The binder covers a broad, mixed surface of its target, a CYTH domain-containing protein from unclassified Spirochaetota. Its first two helices lie against a hydrophobic patch edged with charges, while an acidic loop and a short third helix reach across strands rich in arginine, lysine and glutamate.

Target sequence: MAALEIEIKAYCDDRAKVAERLKALGARHIGLVTERDLYLNHPARDFKNTDEALRIRQANGRAILTYKGPKLSAVAKTRLEQEVAVDDFDSLLNILQYLGFHEAGSVVKMREIYLFDEITICLDEVESLGFFVELEKKGSEREQAEGELFSLAADLGLDRFERRSYLELKYNI

Starting minibinder, 63 residues: MPLSPEELEAEERLAERMANMSPKFRAGMEEYIAERRAAEASGRGNSPWYNDDDSPSDTLRLL

Backbone model:
Amino acid sequence: MAALEIEIKAYCDDRAKVAERLKALGARHIGLVTERDLYLNHPARDFKNTDEALRIRQANGRAILTYKGPKLSAVAKTRLEQEVAVDDFDSLLNILQYLGFHEAGSVVKMREIYLFDEITICLDEVESLGFFVELEKKGSEREQAEGELFSLAADLGLDRFERRSYLELKYNI
Amino acid sequence: MPLSPEELEAEERLAERMANMSPKFRAGMEEYIAERRAAEASGRGNSPWYNDDDSPSDTLRLL
């Protein structure tokens, strides 16, 4: 049985109220993390044109280098993905820059995570963009999973939904 | 694929909640779904930055 990761994103006008409602529903608080994402490009490759991504994520004192290859299917989010944790962000970035990579974009967010039933809820404060809530679950059928996410969003008082990623929003893509 | 009795009951509860949503909420939800479907049909939803760069699942691996 194949499971899909289904998610929705909503603008958040009152983070404290959403948190109160999550606690009232009995959601479990998982943690708080700041993610500093740096996207890299190269003049010889131009990852936007090749449908690739190279990212360094700093979180919890770790740096993680991730490569994402071109999509293998227009319908499913299937890409070759490879990642490795690296001990030293500054050295990693310097090495890549000596090889010709350059900074192409960044997203910085503080993410507070809750679990309710089988739904992951992230209360995000995204630098330069403001506050959002993301809801995600696994499901075997997209529309039913989305319906469950929208039902929870309604309980949280969320009604303004956004399809675009934070990177798309930040750089007006 | 037939649903189990549990799955069918859960589907019926969800349908009832969806039917009771406010008109404003329903309009926002329907607009989102329509935009997603249009993006998928046109191929725009395949942008490199559309990918899972914001995914909660990626964050959970860090915790």
């Amino acid at each position: 049985m194949a499971a899909l990761e289904i998610e929705i994103k909503a603008y958040c006008d009152d983070r404290a109220k959403v948190a109160e409602r999550l606690k009232a529903l009995g959601a479990r608080h998982i943690g708080l993390v700041t993610e500093r994402d740096l996207y890299l490009n190269h003049p010889a490759r131009d990852f936007k044109n090749t449908d690739e991504a190279l990212r360094i994520r700093q979180a919890n004192g770790r740096a993680i280098l991730t490569y994402k290859g071109p999509k293998l299917s227009a319908v499913a989010k299937t890409r070759l993905e490879q990642e490795v944790a690296v001990d030293d962000f500054d050295s990693l970035l310097n090495i890549l820059q000596y090889l010709g990579f350059h900074e192409a974009g960044s997203v910085v967010k503080m993410r507070e995570i809750y679990l309710f039933d089988e739904i992951t809820i992230c209360l995000d404060e995204v630098e330069s963009l403001g506050f959002f809530v993301e809801l995600e679950k696994k499901g075997s059928e997209r529309e039913q999973a989305e319906g469950e996410l929208f039902s929870l969003a309604a309980d949280l008082g969320l009604d303004r939904f956004e399809r675009r990623s934070y990177l798309e929003l930040k750089y007006n893509i | 694929m037939p649903l189990s009795p549990e799955e069918l009951e859960a589907e019926e509860r969800l349908a009832e909640r969806m039917a009771n949503m406010s008109p404003k909420f329903r309009a926002g939800m329907e607009e989102y779904i329509a935009e997603r479907r249009a993006a998928e049909a046109s191929g725009r939803g395949n942008s490199p930055w559309y990918n899972d760069d914001d995914s909660p699942s990626d964050t959970l691996r860090l915790l």

Every structure here is computed, and every verdict on binding is a prediction drawn from the modelled interface, not a measurement. Each round alters the parent sequence, meaning the best design so far. Residues belong to the binder unless marked as the target's.

Does R36W+W49Y improve binding, or is it a liability?

Prediction: It's a liability. In helix 2, R36 forms a salt bridge with target E146, whereas tryptophan leans on target R163, and R37 switches its own bridge from target E143 to E146. In the loop, W49 nestles against target K48, L167 and I173, but the smaller tyrosine finds no lasting partner. Either replacement could be responsible.

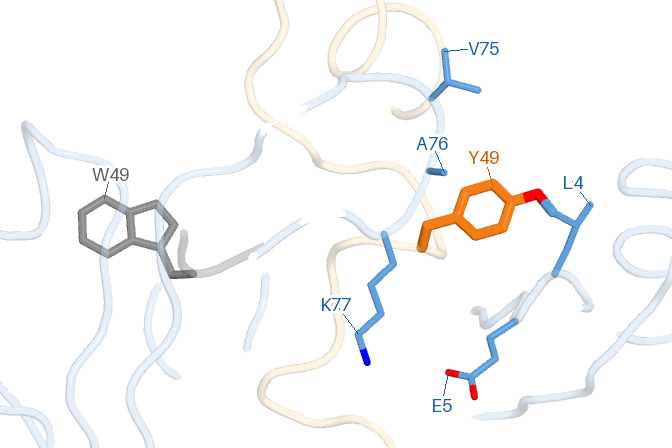
W49Y near target V75 and K77, with the old binder laid onto the new pose, the old side chain gray, the new one orange and target residues blue. The close-ups each come from a single predicted structure, whose polar contacts are dashed; some don't hold up in repeat predictions, and the text doesn't count them.

Does D54S strengthen the binder's hold on the target?

Prediction: No, binding stays roughly where it was. Serine gives up this loop position's salt bridge with target K9 and its contacts with target Y166. It also removes a negative charge beside target E134, which may offset the loss.

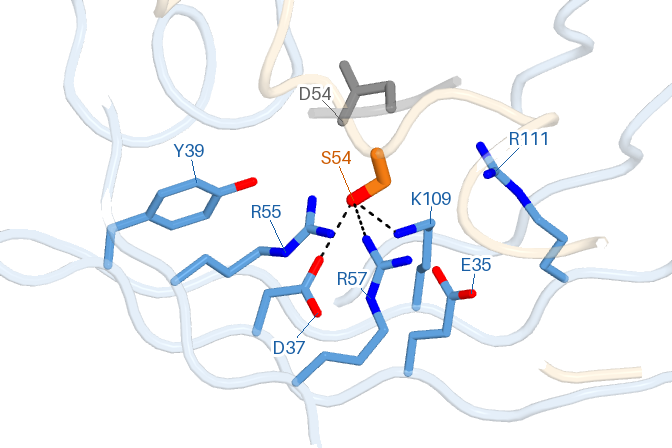
D54S with target Y39, R57 and R111.

Consider N46H+R61I+L63N. Does it raise, lower or preserve binding?

Prediction: Lowers it. H46 stays against target K71 and adds a backbone hydrogen bond to target R79, but isoleucine cannot keep the salt bridge from R61, in helix 3, to target E83. The terminal residue only grazes the target either way. This round cannot separate their effects.

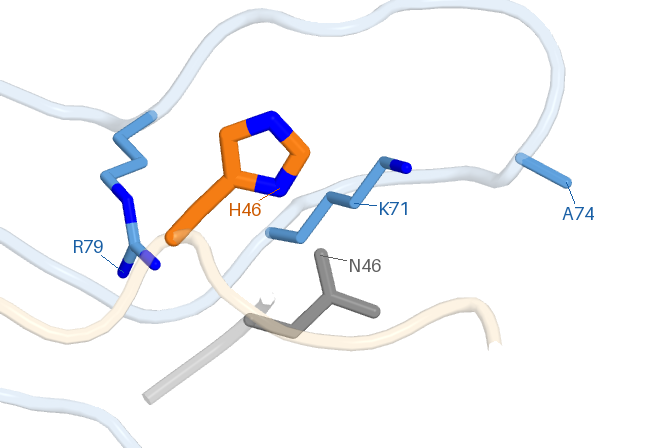
N46H with target K71, A74 and R79.

Is L14S+M29V+L60S at least as good as the parent sequence?

Prediction: No, it falls short. Serine loses the packing of L14, in helix 1, against target G147 and E148, and of L60, in helix 3, against target I113. V29 still meets target F150 and adds target F161, so the loss of leucine's hydrophobic bulk is a plausible cause.

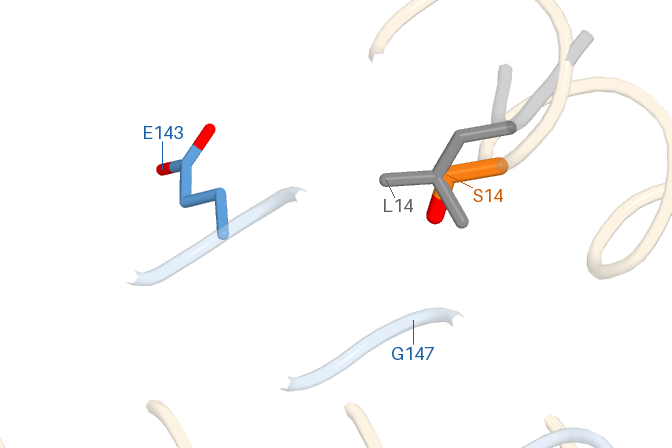
L14S near target E143 and G147, with the old binder laid onto the new pose.

Does R17S+E40P help binding or hurt it?

Prediction: It hurts badly. The binder can no longer be placed reliably. In the parent sequence, R17 pairs with target D155 and E40 with target R142. Both charges disappear, and proline may also distort helix 2.

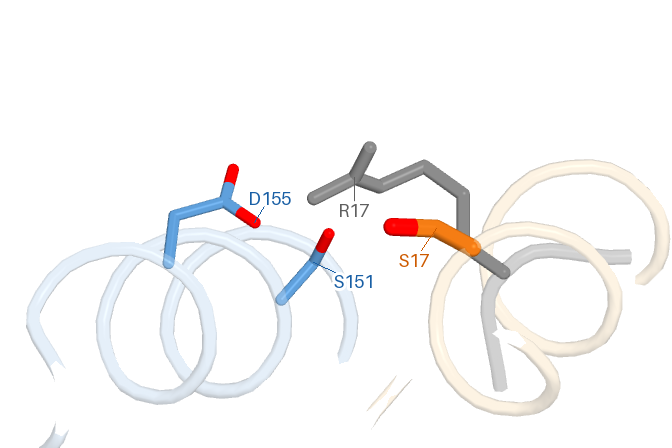
R17S near target S151 and D155, with the variant laid onto the earlier pose.

Does M29G tighten the binder's grip?

Prediction: No, binding gets far weaker. Methionine rests on target F150, and with glycine no convincing complex emerges. Glycine offers nothing to cover that ring and favors helices poorly, so both packing and the stability of helix 2 probably suffer.

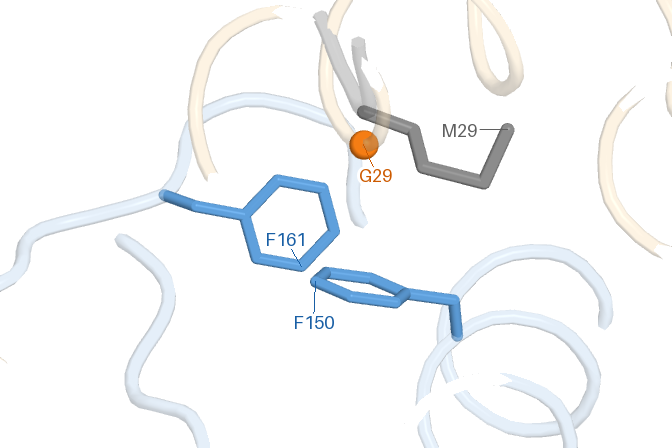
M29G with target F150 and F161.

What does E11R do to binding: raise, lower or preserve it?

Prediction: Raises it. The glutamate in helix 1 merely brushes target Q144, while arginine reaches a salt bridge with target E141. A positive charge seems to suit this acidic edge, even though W49 slips off target I173. E11R joins the parent sequence.

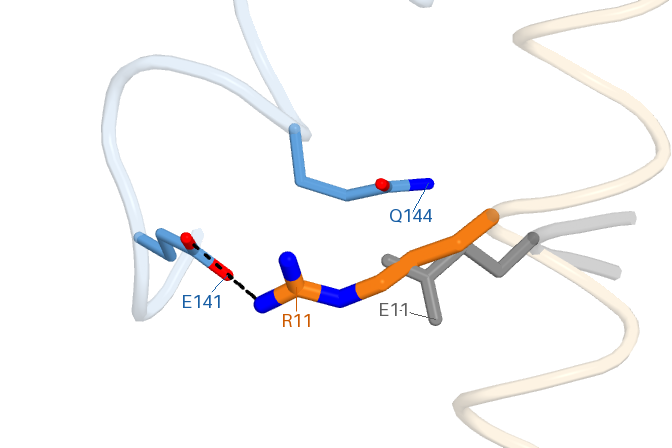
E11R with target E141 and Q144.

Does R11L+L62W clear the bar set by the parent sequence?

Prediction: No, it falls below it. In helix 3, L62 lies against target R57 and I64; tryptophan spreads over target R62, I64 and A85 and hydrogen bonds to target E83. Leucine at 11, however, forfeits the bridge to target E141, a likely cost given the previous round.

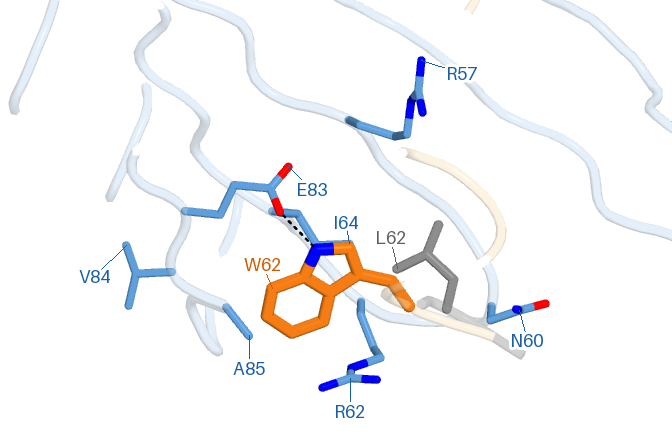
L62W with target R62, I64, E83 and A85.

Is R44L+D58Y an improvement or a liability?

Prediction: Neither; it's neutral. Loop position 44 has no steady partner before or after. Y58 trades salt bridges with target R55 and K68 for a hydrogen bond to target E81, formerly a neighbouring like charge. D53 picks up target R55, perhaps compensating.

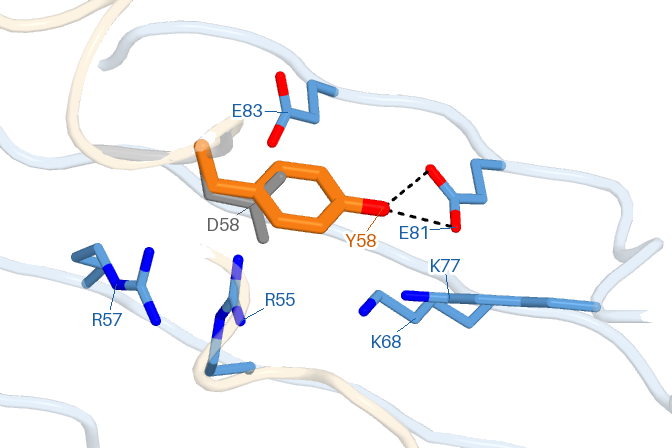
D58Y with target R55, K68 and E81.

Does D53E strengthen binding?

Prediction: No, it stays about level. The loop aspartate sits against target Y39, while the longer glutamate only skims target K68. Keeping a negative charge here may matter more than that packing.

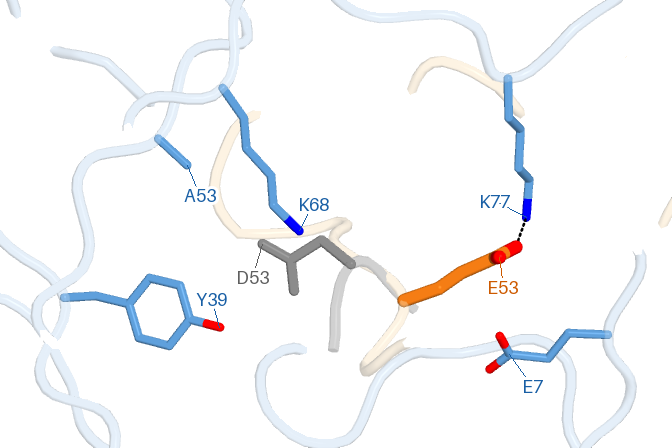
D53E with target Y39, K68 and K77.

Take N46S+R61N. Is binding raised, lowered or preserved?

Prediction: Preserved. Position 46 goes from no steady contact to a glancing one with target K71. Asparagine drops the salt bridges from R61 to target E81 and E83, suggesting that they contribute little here.

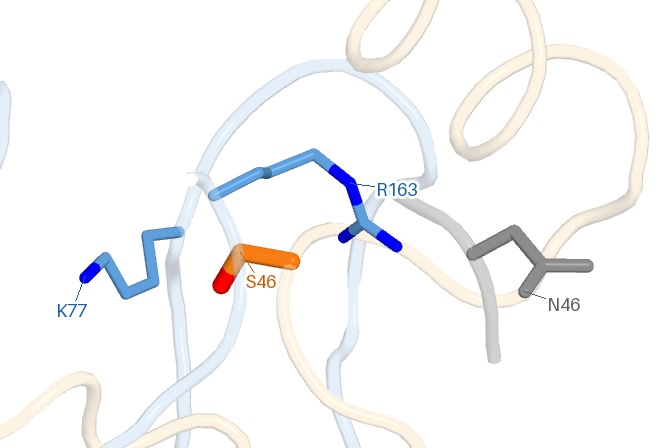
N46S near target K77 and R163, with the old binder laid onto the new pose.

Does M21F+N46D measure up to the parent sequence?

Prediction: Yes, and surpasses it. Between the first two helices, M21 hardly reaches target F150, S151 and A154, whereas phenylalanine settles onto them. Position 46, previously unengaged, now rests on target K71. An aromatic ring suits the hydrophobic patch and an acid suits lysine, so either may help. Both are carried forward.

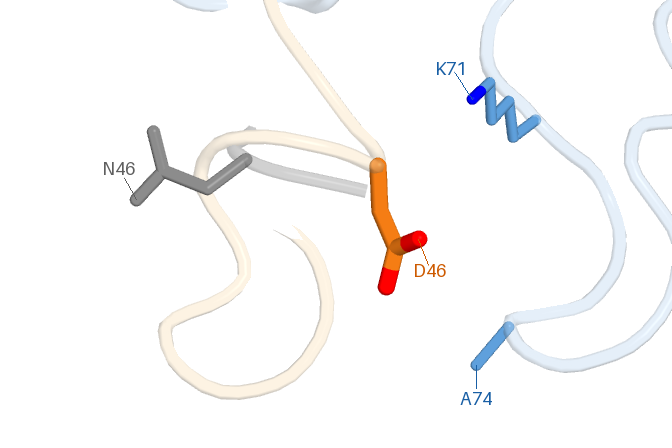
N46D near target K71 and A74, with the old binder laid onto the new pose.

Does R61K improve binding or set it back?

Prediction: Neither. In this parent sequence, arginine makes only marginal contact with target E81 and E83. Lysine keeps the charge and a similarly faint touch on the latter.

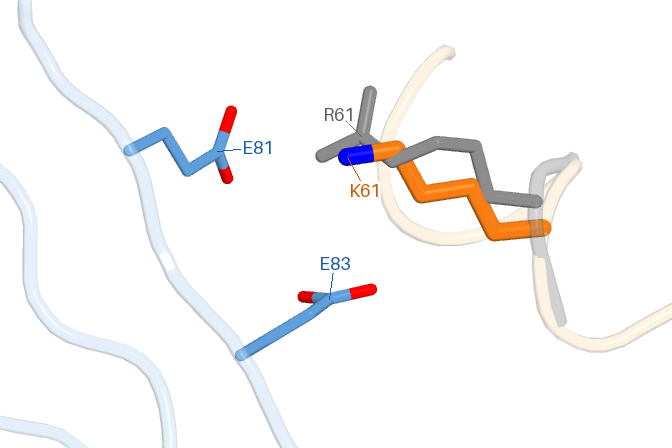
R61K with target E81 and E83.

Does P56I give the binder a firmer hold?

Prediction: No, the hold is much the same. At the start of helix 3, isoleucine covers target T120, C122 and E136, just as proline does. Either nonpolar side chain appears to fill the spot.

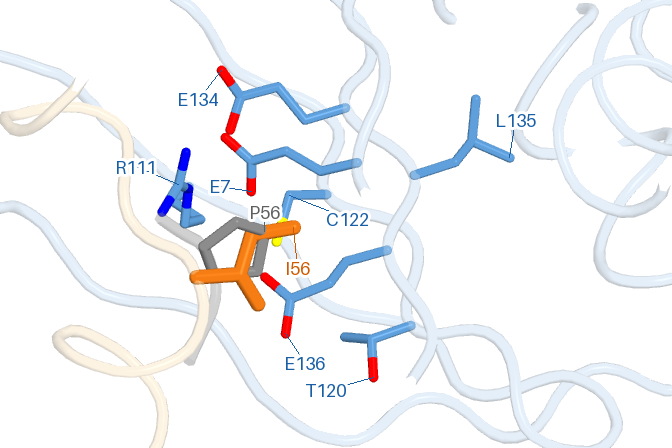
P56I with target T120, C122 and E136.

Consider R17Y+Y32L+R36E. Does binding rise, fall or hold?

Prediction: It falls sharply. No dependable bound arrangement remains, so only the old contacts offer clues. The replacements remove the charge that pairs R17 with target D155, take away the ring lying on target I8, F150 and F161, and put an acid where R36 meets target E146. Any of these could contribute.

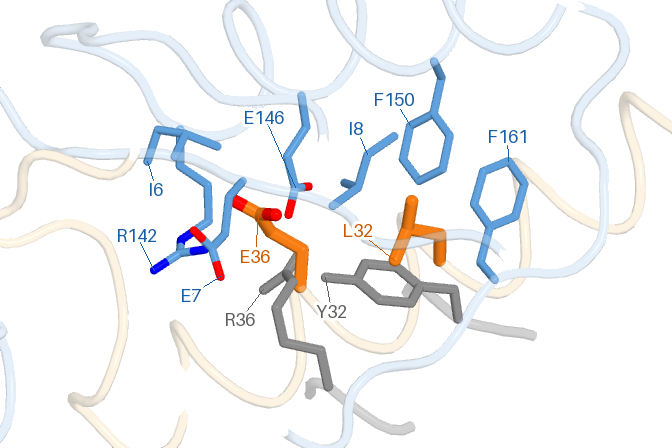
Y32L+R36E near target I8, E146, F150 and F161, with the variant laid onto the earlier pose.

Can Y32F+N51G+L62N at least match the parent sequence?

Prediction: Yes, and it does better. F32 keeps tyrosine's packing while shedding its hydrogen bond to the backbone of target E7. Loop position 51 turns a fleeting contact into a backbone hydrogen bond with target E168, perhaps through glycine's flexibility. N62 stays on target I64 and adds hydrogen bonds to target R62 and E83. The replacements are kept together, with no way to divide the credit.

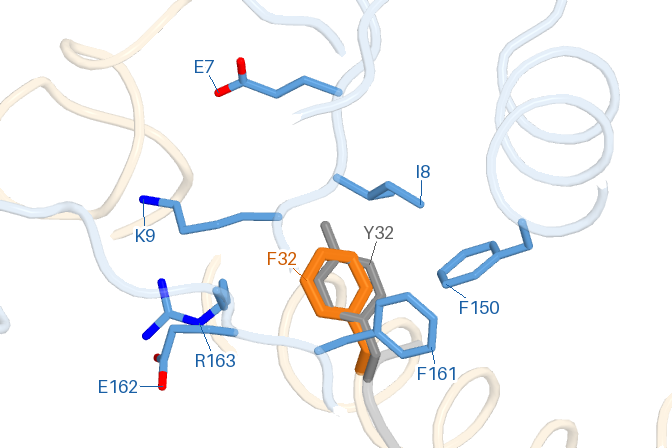
Y32F with target E7, I8, F150 and F161.

Does T59N benefit binding, or is it a liability?

Prediction: It's a liability. Asparagine retains threonine's hydrogen bonds to target E35 and R111, but its packing shifts from them to target I113. Nearby, D52 loses its salt bridge with target K77, and D58 those with target R55 and K68. Threonine's branched shape may help seat helix 3 and the preceding loop.

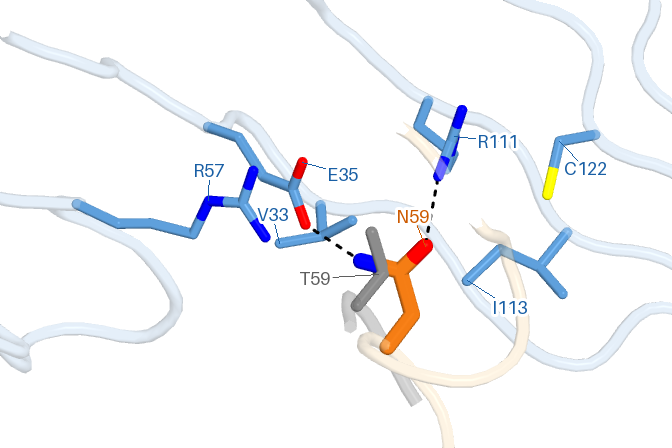
T59N with target E35, R111 and I113.

The best design overall carries E11R+M21F+Y32F+N46D+N51G+L62N. Its interface is modelled with confidence, and it is predicted to bind far better than the starting design.

Final sequence: MPLSPEELEARERLAERMANFSPKFRAGMEEFIAERRAAEASGRGDSPWYGDDDSPSDTLRNL

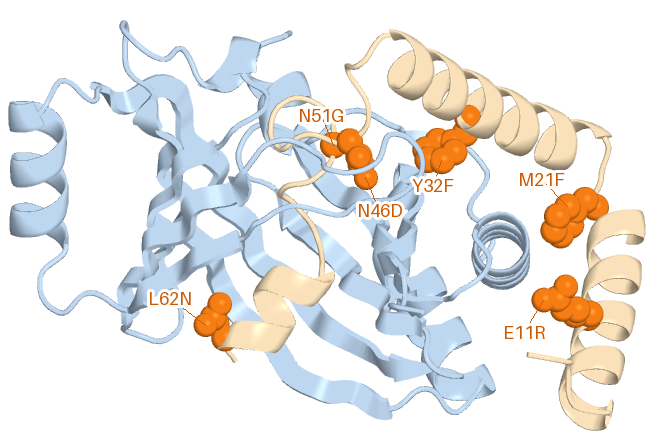
The whole final complex, with the target pale blue, the binder pale orange and side chains that differ from the start as orange spheres.

So what does this target want? The predictions favor generous hydrophobic cover around target F150, supplied by F21, F25, M29, F32 and I33, with L14 alongside. Around that patch they favor complementary charges: R11, R17 and R36 facing target E141, D155 and E146, and E40 facing target R142. Many of these positions change only in combination or not at all, so their individual roles are inferred.

Further along, the favored design has a bulky W49, a flexible G51 and loop aspartates facing the target's lysines and arginines. Helix 3 offers proline or isoleucine at 56, threonine at 59 and a small polar side chain at 62. Positions 53, 54, 58 and 61 show some latitude, so a modelled salt bridge is not always a needed one. The predictions argue most directly against glycine at 29 and asparagine at 59, and more broadly against combinations that shrink hydrophobic contacts, strip the charges around the patch or put proline in helix 2.